Fitting a minibinder to the phage baseplate protein gp18

A tryptophan on a beta strand, with a broad ring to pack against and a ring nitrogen able to donate a hydrogen bond, was the most distinctive residue of this binding site. It belonged to the target, a cyanophage baseplate Pam3 plug gp18 domain-containing protein from Erwiniaceae, of which the sequence here may be one domain.

Target sequence: MTITEIPLTPDNQLFDISINNIDYKMRIIWRESGWFLDLQNSDGADIIAGIPLVTGADLVAQYAYLQLGFGLWLFSDSSGNTAPGQYDLGYTAHLCIITEAA

The starting design, a minibinder of 79 residues: NNFYIDADMGAEAAKREAYVFLKANPASEADRGEMLRLLGMYVKVSESKKLSEELKRSIRKAAAQNMMRVARRIERGNQ

Computed backbone of the complex, before any changes:
Amino acid sequence: MTITEIPLTPDNQLFDISINNIDYKMRIIWRESGWFLDLQNSDGADIIAGIPLVTGADLVAQYAYLQLGFGLWLFSDSSGNTAPGQYDLGYTAHLCIITEAA
Amino acid sequence: NNFYIDADMGAEAAKREAYVFLKANPASEADRGEMLRLLGMYVKVSESKKLSEELKRSIRKAAAQNMMRVARRIERGNQ
Repeated sequence: MTITEIPLTPDNQLFDISINNIDYKMRIIWRESGWFLDLQNSDGADIIAGIPLVTGADLVAQYAYLQLGFGLWLFSDSSGNTAPGQYDLGYTAHLCIITEAA
Repeated sequence: NNFYIDADMGAEAAKREAYVFLKANPASEADRGEMLRLLGMYVKVSESKKLSEELKRSIRKAAAQNMMRVARRIERGNQ
């Protein structure tokens, strides 16, 4: 098991990321009162759209049928904070990838 | 019935608590697997040399809180 932080800023962003040697795109957008993540394939097509960035559980647990081979977790430096504020992303709120491969 | 894990008790104590609990409390394969994955997060984060100590503690705290939720779910299922 390996735990890797994705370095974020509190900005809307679209970037490429390689996980278990597979290329993805991630789009992160502030909408109304929350941060959301779209996981996309390398061509920019959505695999999972509209994942709310919240603490407390694996963000892709309900998508186990996709067999992605990794988990996504949001961790907060602030106790009891389930959703990051607009300026927390990348500062007090940390998005991490959990992979099982050695 | 008094399962307890926190962010500060350390990897060896967390392992001991989780294994003792699972041995004493019958659980579904899904719940047992979830407990062991969360224990894995708790233990493996301490081995990271790249993550800040503050983030490591936040990860242990989240893992510990989830392990306690799973333990309570297992206990309720055995009543």

Every structure and effect described here was predicted by computation, and none was measured.

On the target, Trp73 formed a hydrophobic surface with Phe75 and Ile3, bordered by a polar stretch from Ser76 to Ser79. From the binder's second helix, Leu38 and Met41 rested against Trp73. From its third helix, Leu55, Ile59 and Ala62 covered Phe75, while Glu54, Ser58 and Lys61 faced the polar stretch. Each variant was made from the best design so far and compared with it.

Lys61→Arg, in the third helix, was predicted to be beneficial. The lysine had formed a hydrogen bond with the target's Ser79. Arginine lay against that serine and bonded to the backbone of the target's Ser76 instead. Its flat guanidinium group offers hydrogen bonds in several directions, which probably suited this stretch of backbone. Arg61 was carried forward.

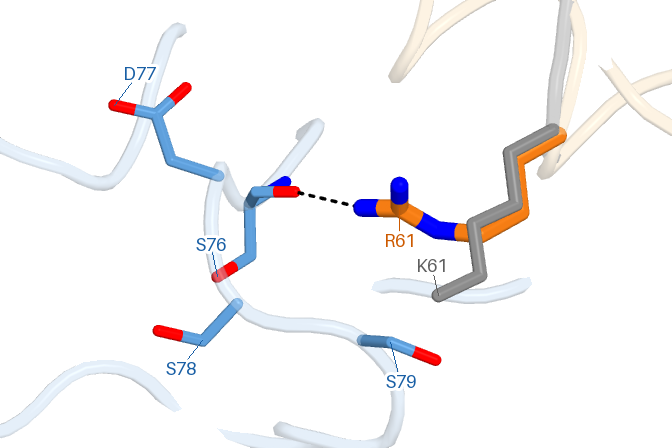
Lys61→Arg beside target residues Ser76 to Ser79, with the old side chain in gray, the new one in orange and the target's residues in blue. The close-ups each come from a single predicted structure, whose polar contacts are dashed; only those that persist from model to model count as bonds in the text.

Leu38→Ile/Leu55→Lys was predicted to be strongly deleterious. Leu38 had touched the target's Trp73, and Leu55 had sat among its Glu5, Phe75 and His94. The variant could not be placed reliably on the target, so there were no new contacts to read. Burying a charged lysine beside Phe75 was a likely cause, although the isoleucine may have contributed.

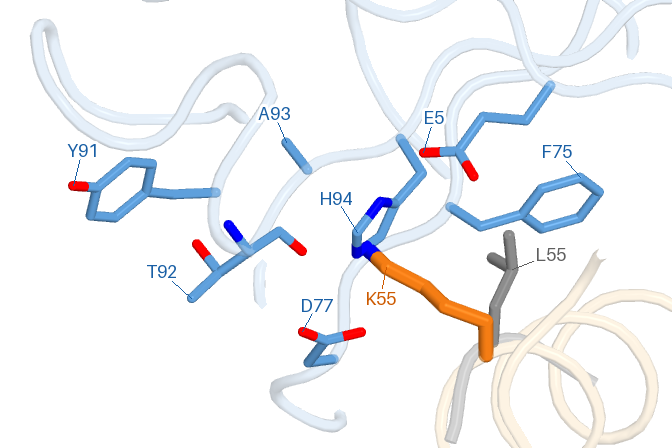
Leu55→Lys, laid onto the earlier design's pose, near the target's Glu5, Phe75, Asp77 and His94.

Lys44→Ala/Glu54→Arg was predicted to bind more tightly. Glu54 had held a negative charge close to the target's Asp77, and arginine lay against the same residue with the opposite charge. In the second helix, Ala44 settled against the target's Met1, which the lysine had only grazed. The binder's Arg61 gained a hydrogen bond to the Asp77 backbone, while its Met41 and Val45 lost packing against the target's Ile98 and Ile3, respectively. Relief of charge repulsion was a plausible explanation, but neither replacement was tested alone. Both were kept.

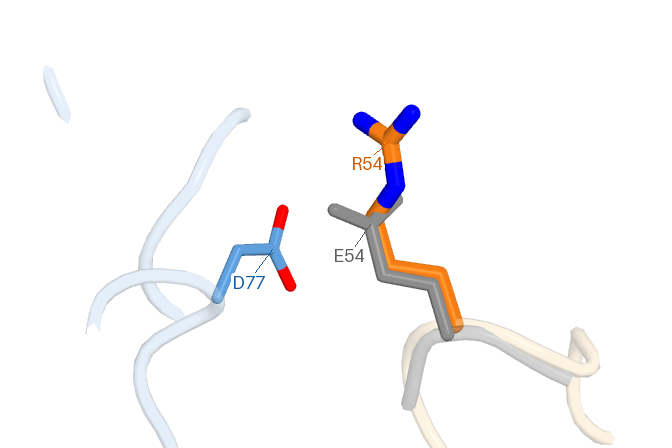
Glu54→Arg next to the target's Asp77.

Arg37→Glu/Gly40→Ile, both in the second helix, was predicted to bind more weakly. Position 37 hardly reached the target's Met1 before or after, whereas Ile40 made real contact with it. Other contacts shifted both ways, and the losses included those of the binder's Leu55 with Phe75 and its Asn66 with Trp73. Poorer coverage of these target rings, or a new negative charge in the neighborhood of the target's Glu100, may have outweighed the gains. The pair was dropped.

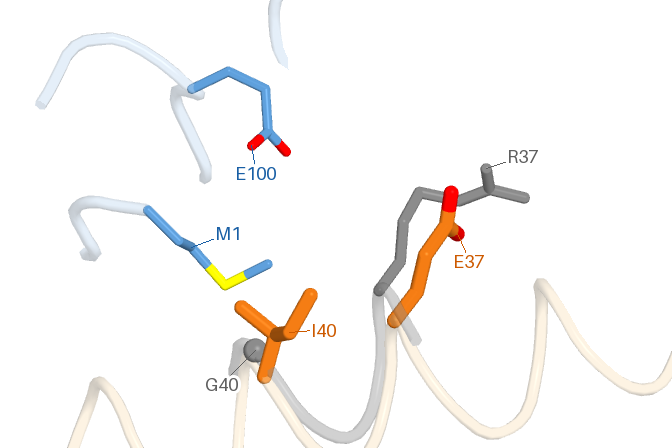
Arg37→Glu/Gly40→Ile with the target's Met1 and Glu100.

Arg37→Tyr/Val45→Ala was predicted to be beneficial. Where the arginine had made little contact, tyrosine lay against the target's Met1, Trp73 and Ile98 and formed a hydrogen bond with Trp73. Further along the second helix, Ala45 only brushed the target's Ile3, as valine had. The binder also gained contacts from Ala44 to Ile3, Leu55 to Cys96 and Ser58 to Asp77, though its Met41 drew away from Met1. An aromatic ring with a polar tip is a natural partner for tryptophan, which could explain the result, but the alanine's share was not separated. This variant became the best design so far.

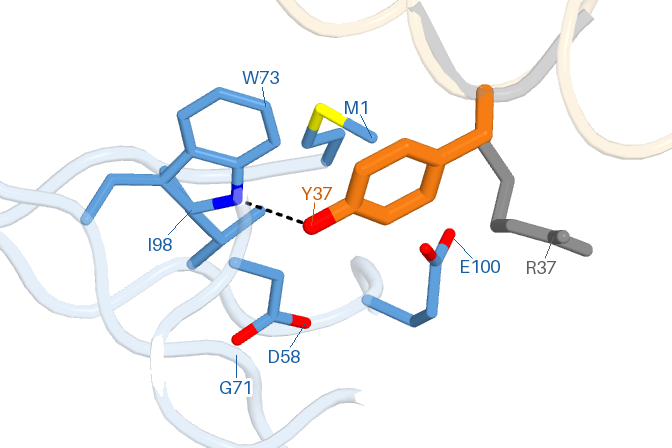
Arg37→Tyr among target residues including Met1, Trp73 and Ile98.

Ala45→Gln was predicted to be neutral. The longer, polar side chain made no more of the target's Ile3 than alanine did, suggesting that this position lay at the margin of the interface. Alanine stayed.

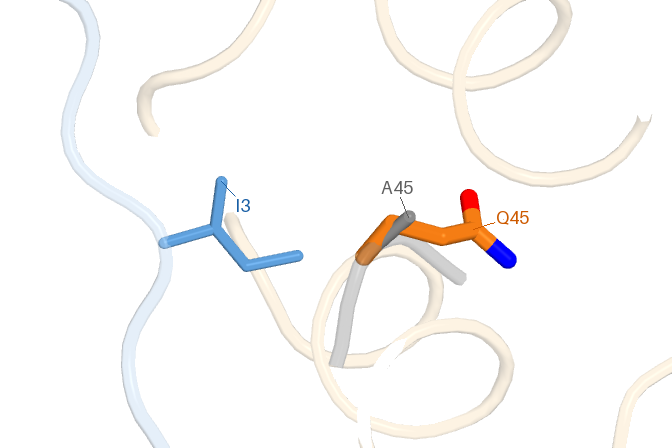
Ala45→Gln near the target's Ile3.

Leu55→Val/Ile59→His was predicted to bind far more weakly. Leu55 had been nestled against the target's Glu5, Phe75, His94 and Cys96, and Ile59 had spanned its Ile3 and Phe75. No dependable arrangement of the complex emerged for the variant. Valine has a shorter reach than leucine and is less at home in a helix, while histidine brings polar atoms to a greasy surface, so either could have spoiled the fit.

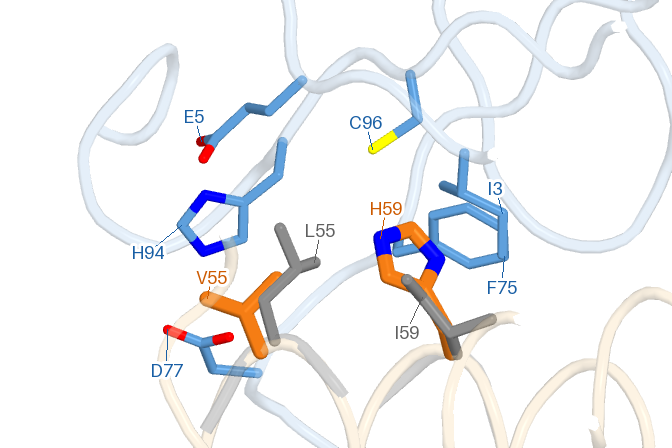
Leu55→Val/Ile59→His, laid onto the earlier design's pose, with the target's Ile3, Glu5, Phe75, His94 and Cys96.

For Ala27→Pro/Gly40→Asp, the predicted effect was neutral. Position 27, in a binder loop, had no lasting contact with the target in either form. Asp40 leaned on the target's Met1, and the binder's Met41 regained its own contact there. Chain ends are often mobile, which may be why extra packing against this one brought no benefit. Neither replacement was kept.

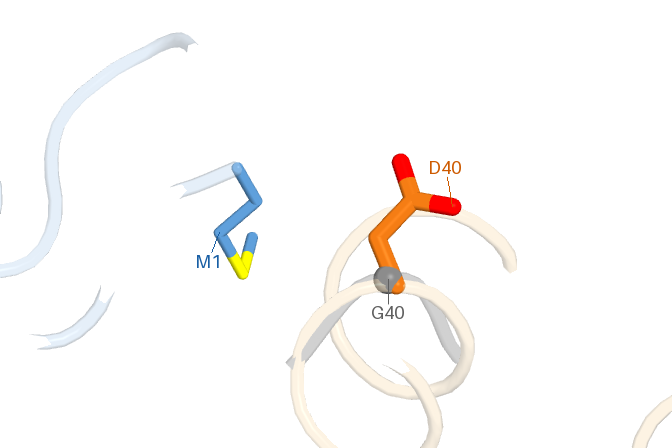
Gly40→Asp beside the target's Met1.

Gly40→Asp/Ala62→Met was also predicted to be neutral. Asp40 again met the target's Met1. Ala62 had touched just Phe75 on the target, and methionine extended to Gly56 and Trp73 as well. However, the binder's Leu38 and Asn66 both lost their packing on Trp73, so the larger side chain seemed to displace its neighbors as much as add to them.

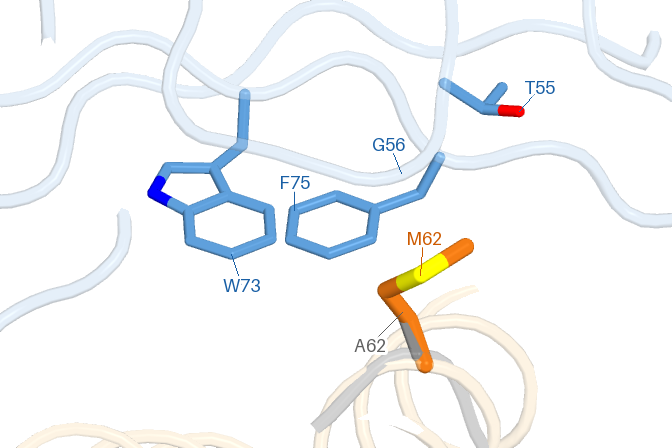
Ala62→Met with the target's Thr55, Gly56, Trp73 and Phe75.

Tyr4→His/Gly40→Asp left predicted binding about the same. Neither tyrosine nor histidine at this binder loop position engaged the target steadily, and the binder's Asp40 and Met41 once more rested on the target's Met1. With different partners giving the same result, the aspartate appeared to be simply tolerated.

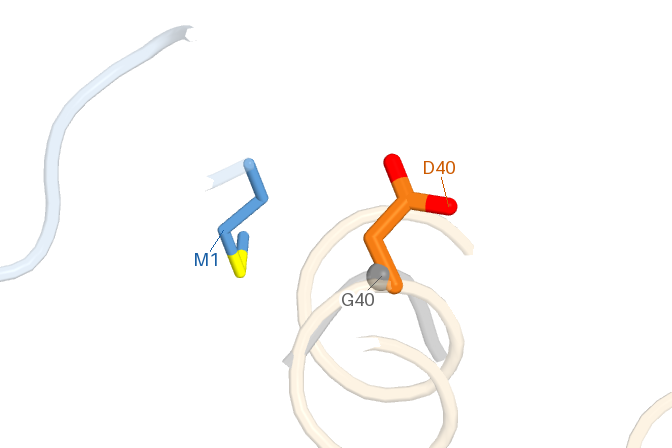
Gly40→Asp and the target's Met1.

Lys50→His, in the loop between the second and third helices, was predicted to be neutral. Neither side chain held a persistent contact with the target, which probably explained the indifference to a change in shape and charge.

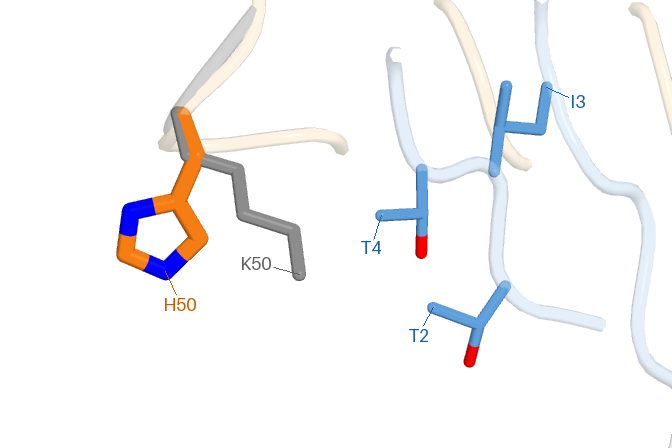
Lys50→His with the target's Thr2, Ile3 and Thr4.

Gly40→Glu/Arg54→Ser was predicted to bind about as tightly as the best design so far. Glu40 lay against the target's Met1 and bonded to its backbone, but also came near the like charge of its Glu100. Arg54 had by this stage formed a salt bridge with the target's Asp77, which serine scarcely reached. Gains and losses may have cancelled, or the salt bridge may have mattered less than simply having no negative charge at position 54.

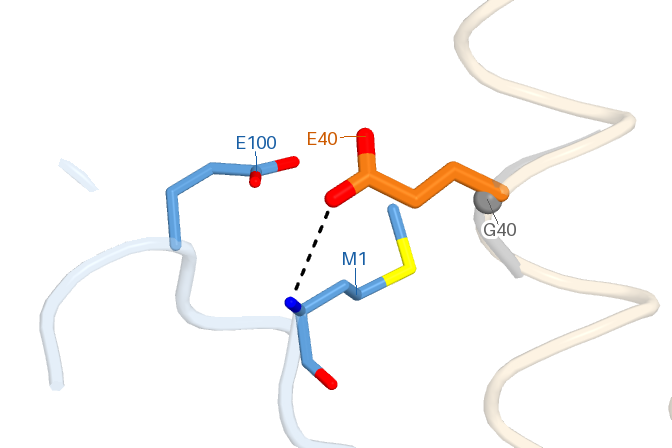
Gly40→Glu near the target's Met1 and Glu100.

Tyr37→Ile/Ile59→Met was predicted to be strongly deleterious. Ile37 lost the tyrosine's packing against the target's Trp73 and Ile98, along with the hydrogen bond to Trp73, and only skimmed Met1. Met59 still covered the target's Ile3 and Phe75, but the binder's Ser58 and Arg61 lost their hydrogen bonds to Asp77. The contacts pointed toward the missing tyrosine, although a flexible methionine could also have fitted worse than isoleucine while touching the same residues.

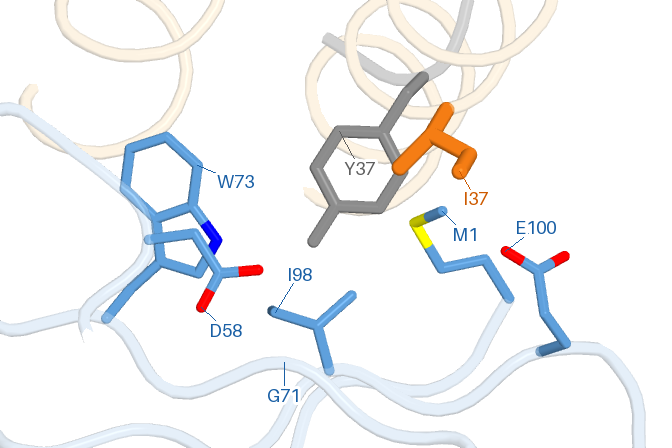
Tyr37→Ile among target residues including Met1, Trp73 and Ile98.

Gln65→Asn, in the third helix, had a neutral predicted effect. Glutamine had made only glancing contact with the target's Ser79, so the shorter amide apparently gave up little by falling out of reach.

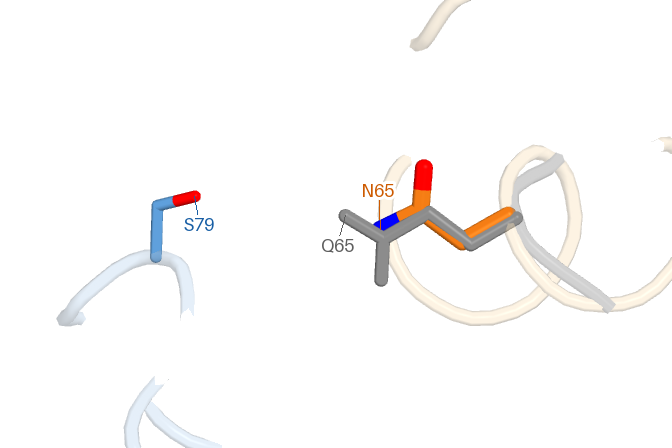
Gln65→Asn with the target's Ser79.

Met41→Phe/Ile59→Phe was predicted to bind much more weakly. Met41 had lain across the target's Trp73 and Phe75, and Ile59 across its Ile3 and Phe75. The variant had no trustworthy position on the target. Both replacements were hydrophobic, so shape was the likelier problem: rigid rings converging on Phe75 may have held the helices away from the strands, though one alone might have been enough.

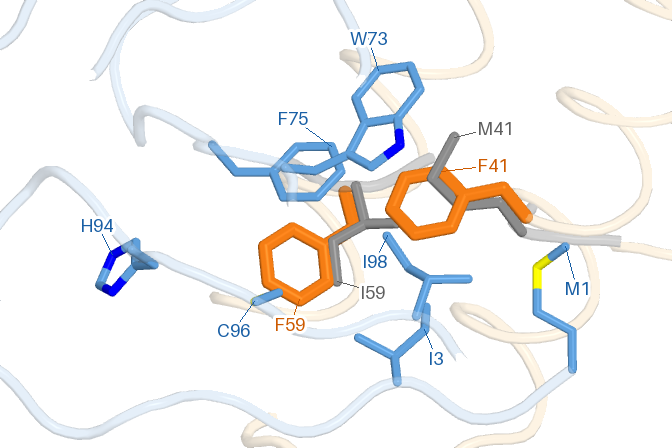
Met41→Phe/Ile59→Phe with target residues including Ile3, Trp73 and Phe75.

For Ile59→Arg/Asn66→Trp, the prediction was strongly deleterious. Ile59 had occupied the nonpolar surface of the target's Ile3 and Phe75, while Asn66, further along the third helix, had bonded to the backbone of the target's Gly56 and touched Trp73. The modelled complex was too uncertain to show new contacts. Arginine would be costly to bury, and tryptophan would replace a small hydrogen-bonding amide with a bulky ring, so both were suspects.

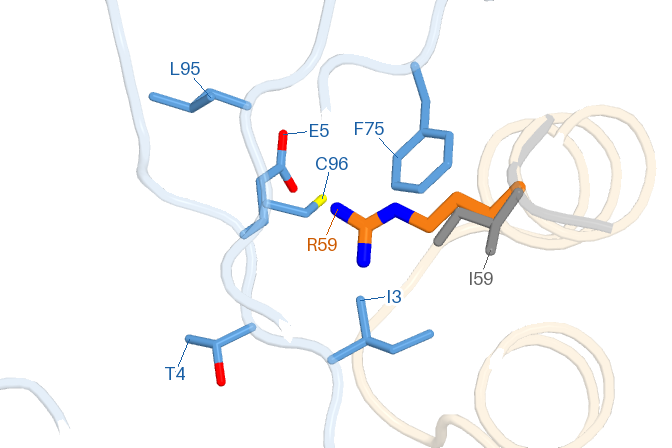
Ile59→Arg, laid onto the earlier design's pose, near the target's Ile3, Glu5, Phe75 and Cys96.

Met41→Leu was predicted to be neutral. Leucine kept the contact with the target's Trp73 and exchanged Phe75 for Met1, Ile3 and Ile98. An aliphatic side chain of similar size thus seemed able to serve equally well with different neighbors. Methionine was retained.

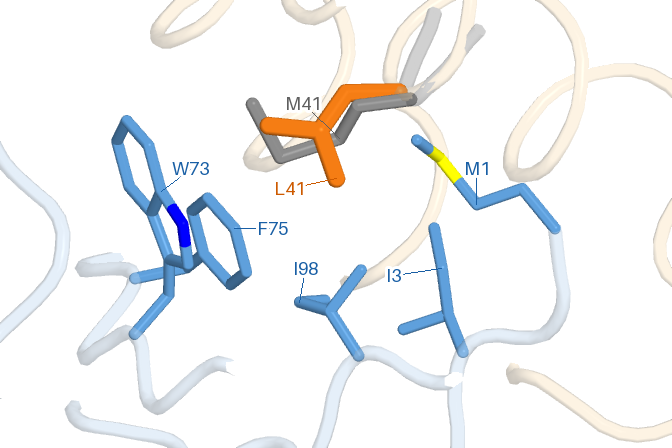
Met41→Leu among the target's Met1, Ile3, Trp73, Phe75 and Ile98.

Arg54→Ser/Ala62→Val made little difference to predicted binding. Ser54 formed a hydrogen bond with the target's Asp77 in place of the salt bridge, while the binder's Ser58 and Arg61 lost their bonds to that residue. Val62 reached beyond the target's Phe75 to Gly56 and Trp73, and the binder's Asn66 lost its packing on Trp73. As with methionine at position 62, contacts appeared to be traded without a net gain.

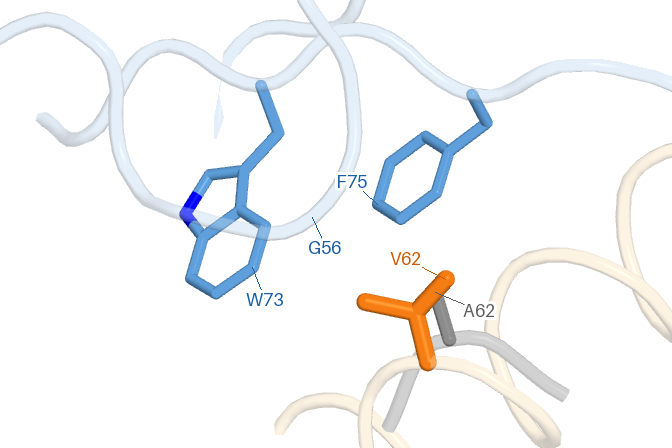
Ala62→Val with the target's Gly56, Trp73 and Phe75.

Leu38→Gly/Ala62→Gly was predicted to be neutral. Position 38 lost its hold on the target's Trp73, and position 62 kept only a trace of contact with Phe75. The binder's Tyr37 also lost its hydrogen bond to Trp73, and its Met41 and Leu55 came away from Phe75. In return, Met41 touched the target's Met1 and the binder's Arg69 bonded to the Gly56 backbone. The contacts did not explain why these losses cost so little.

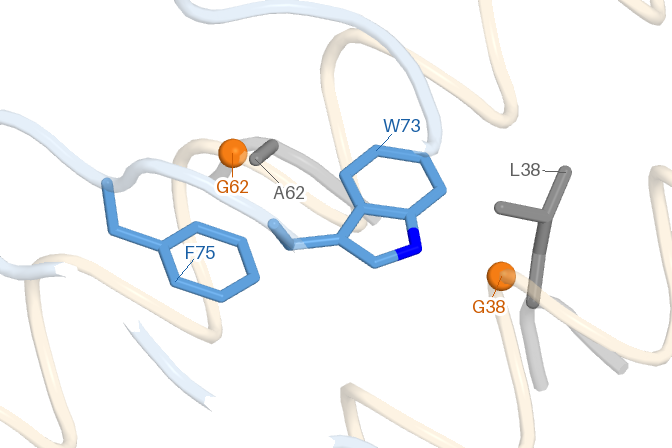
Leu38→Gly/Ala62→Gly beside the target's Trp73 and Phe75.

The best design overall carried Arg37→Tyr/Lys44→Ala/Val45→Ala/Glu54→Arg/Lys61→Arg. It was predicted to bind far more tightly than the starting design, and its interface was modelled with confidence.

Final sequence: NNFYIDADMGAEAAKREAYVFLKANPASEADRGEMLYLLGMYVAASESKKLSERLKRSIRRAAAQNMMRVARRIERGNQ

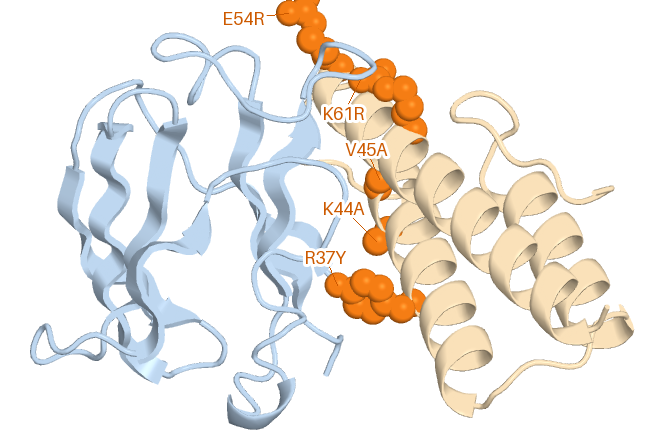
The whole final complex, with the target in pale blue, the binder in pale orange and the side chains that differ from the start as orange spheres.

Taken together, the predictions favored a binder that covered the target's Ile3, Trp73 and Phe75 with medium-sized aliphatic side chains: methionine or leucine at 41, leucine at 55 and isoleucine at 59. Every variant that altered 55 or 59 fared far worse, although each carried a second replacement. Tyrosine was favored at 37, against the target's Trp73 and Ile98, perhaps more for its ring than for its hydrogen bond, which one variant lost without penalty.

Along the target's polar stretch, the predictions favored arginine at binder position 61, bonding to the backbone of Ser76 and Asp77 alongside the binder's Ser58, and a positive or small polar residue at 54. At the other contacts, the best design kept alanine at 44 against the target's Met1 and Ile3, and asparagine at 66 against the Gly56 backbone. Binder positions 38, 40, 45, 62 and 65 accepted other side chains without benefit. The features to avoid, judging from variants with paired replacements, were a negative charge facing Asp77 and possibly one at position 37, charged or polar residues at 55 and 59, and bulky rings at 41 and 59 together.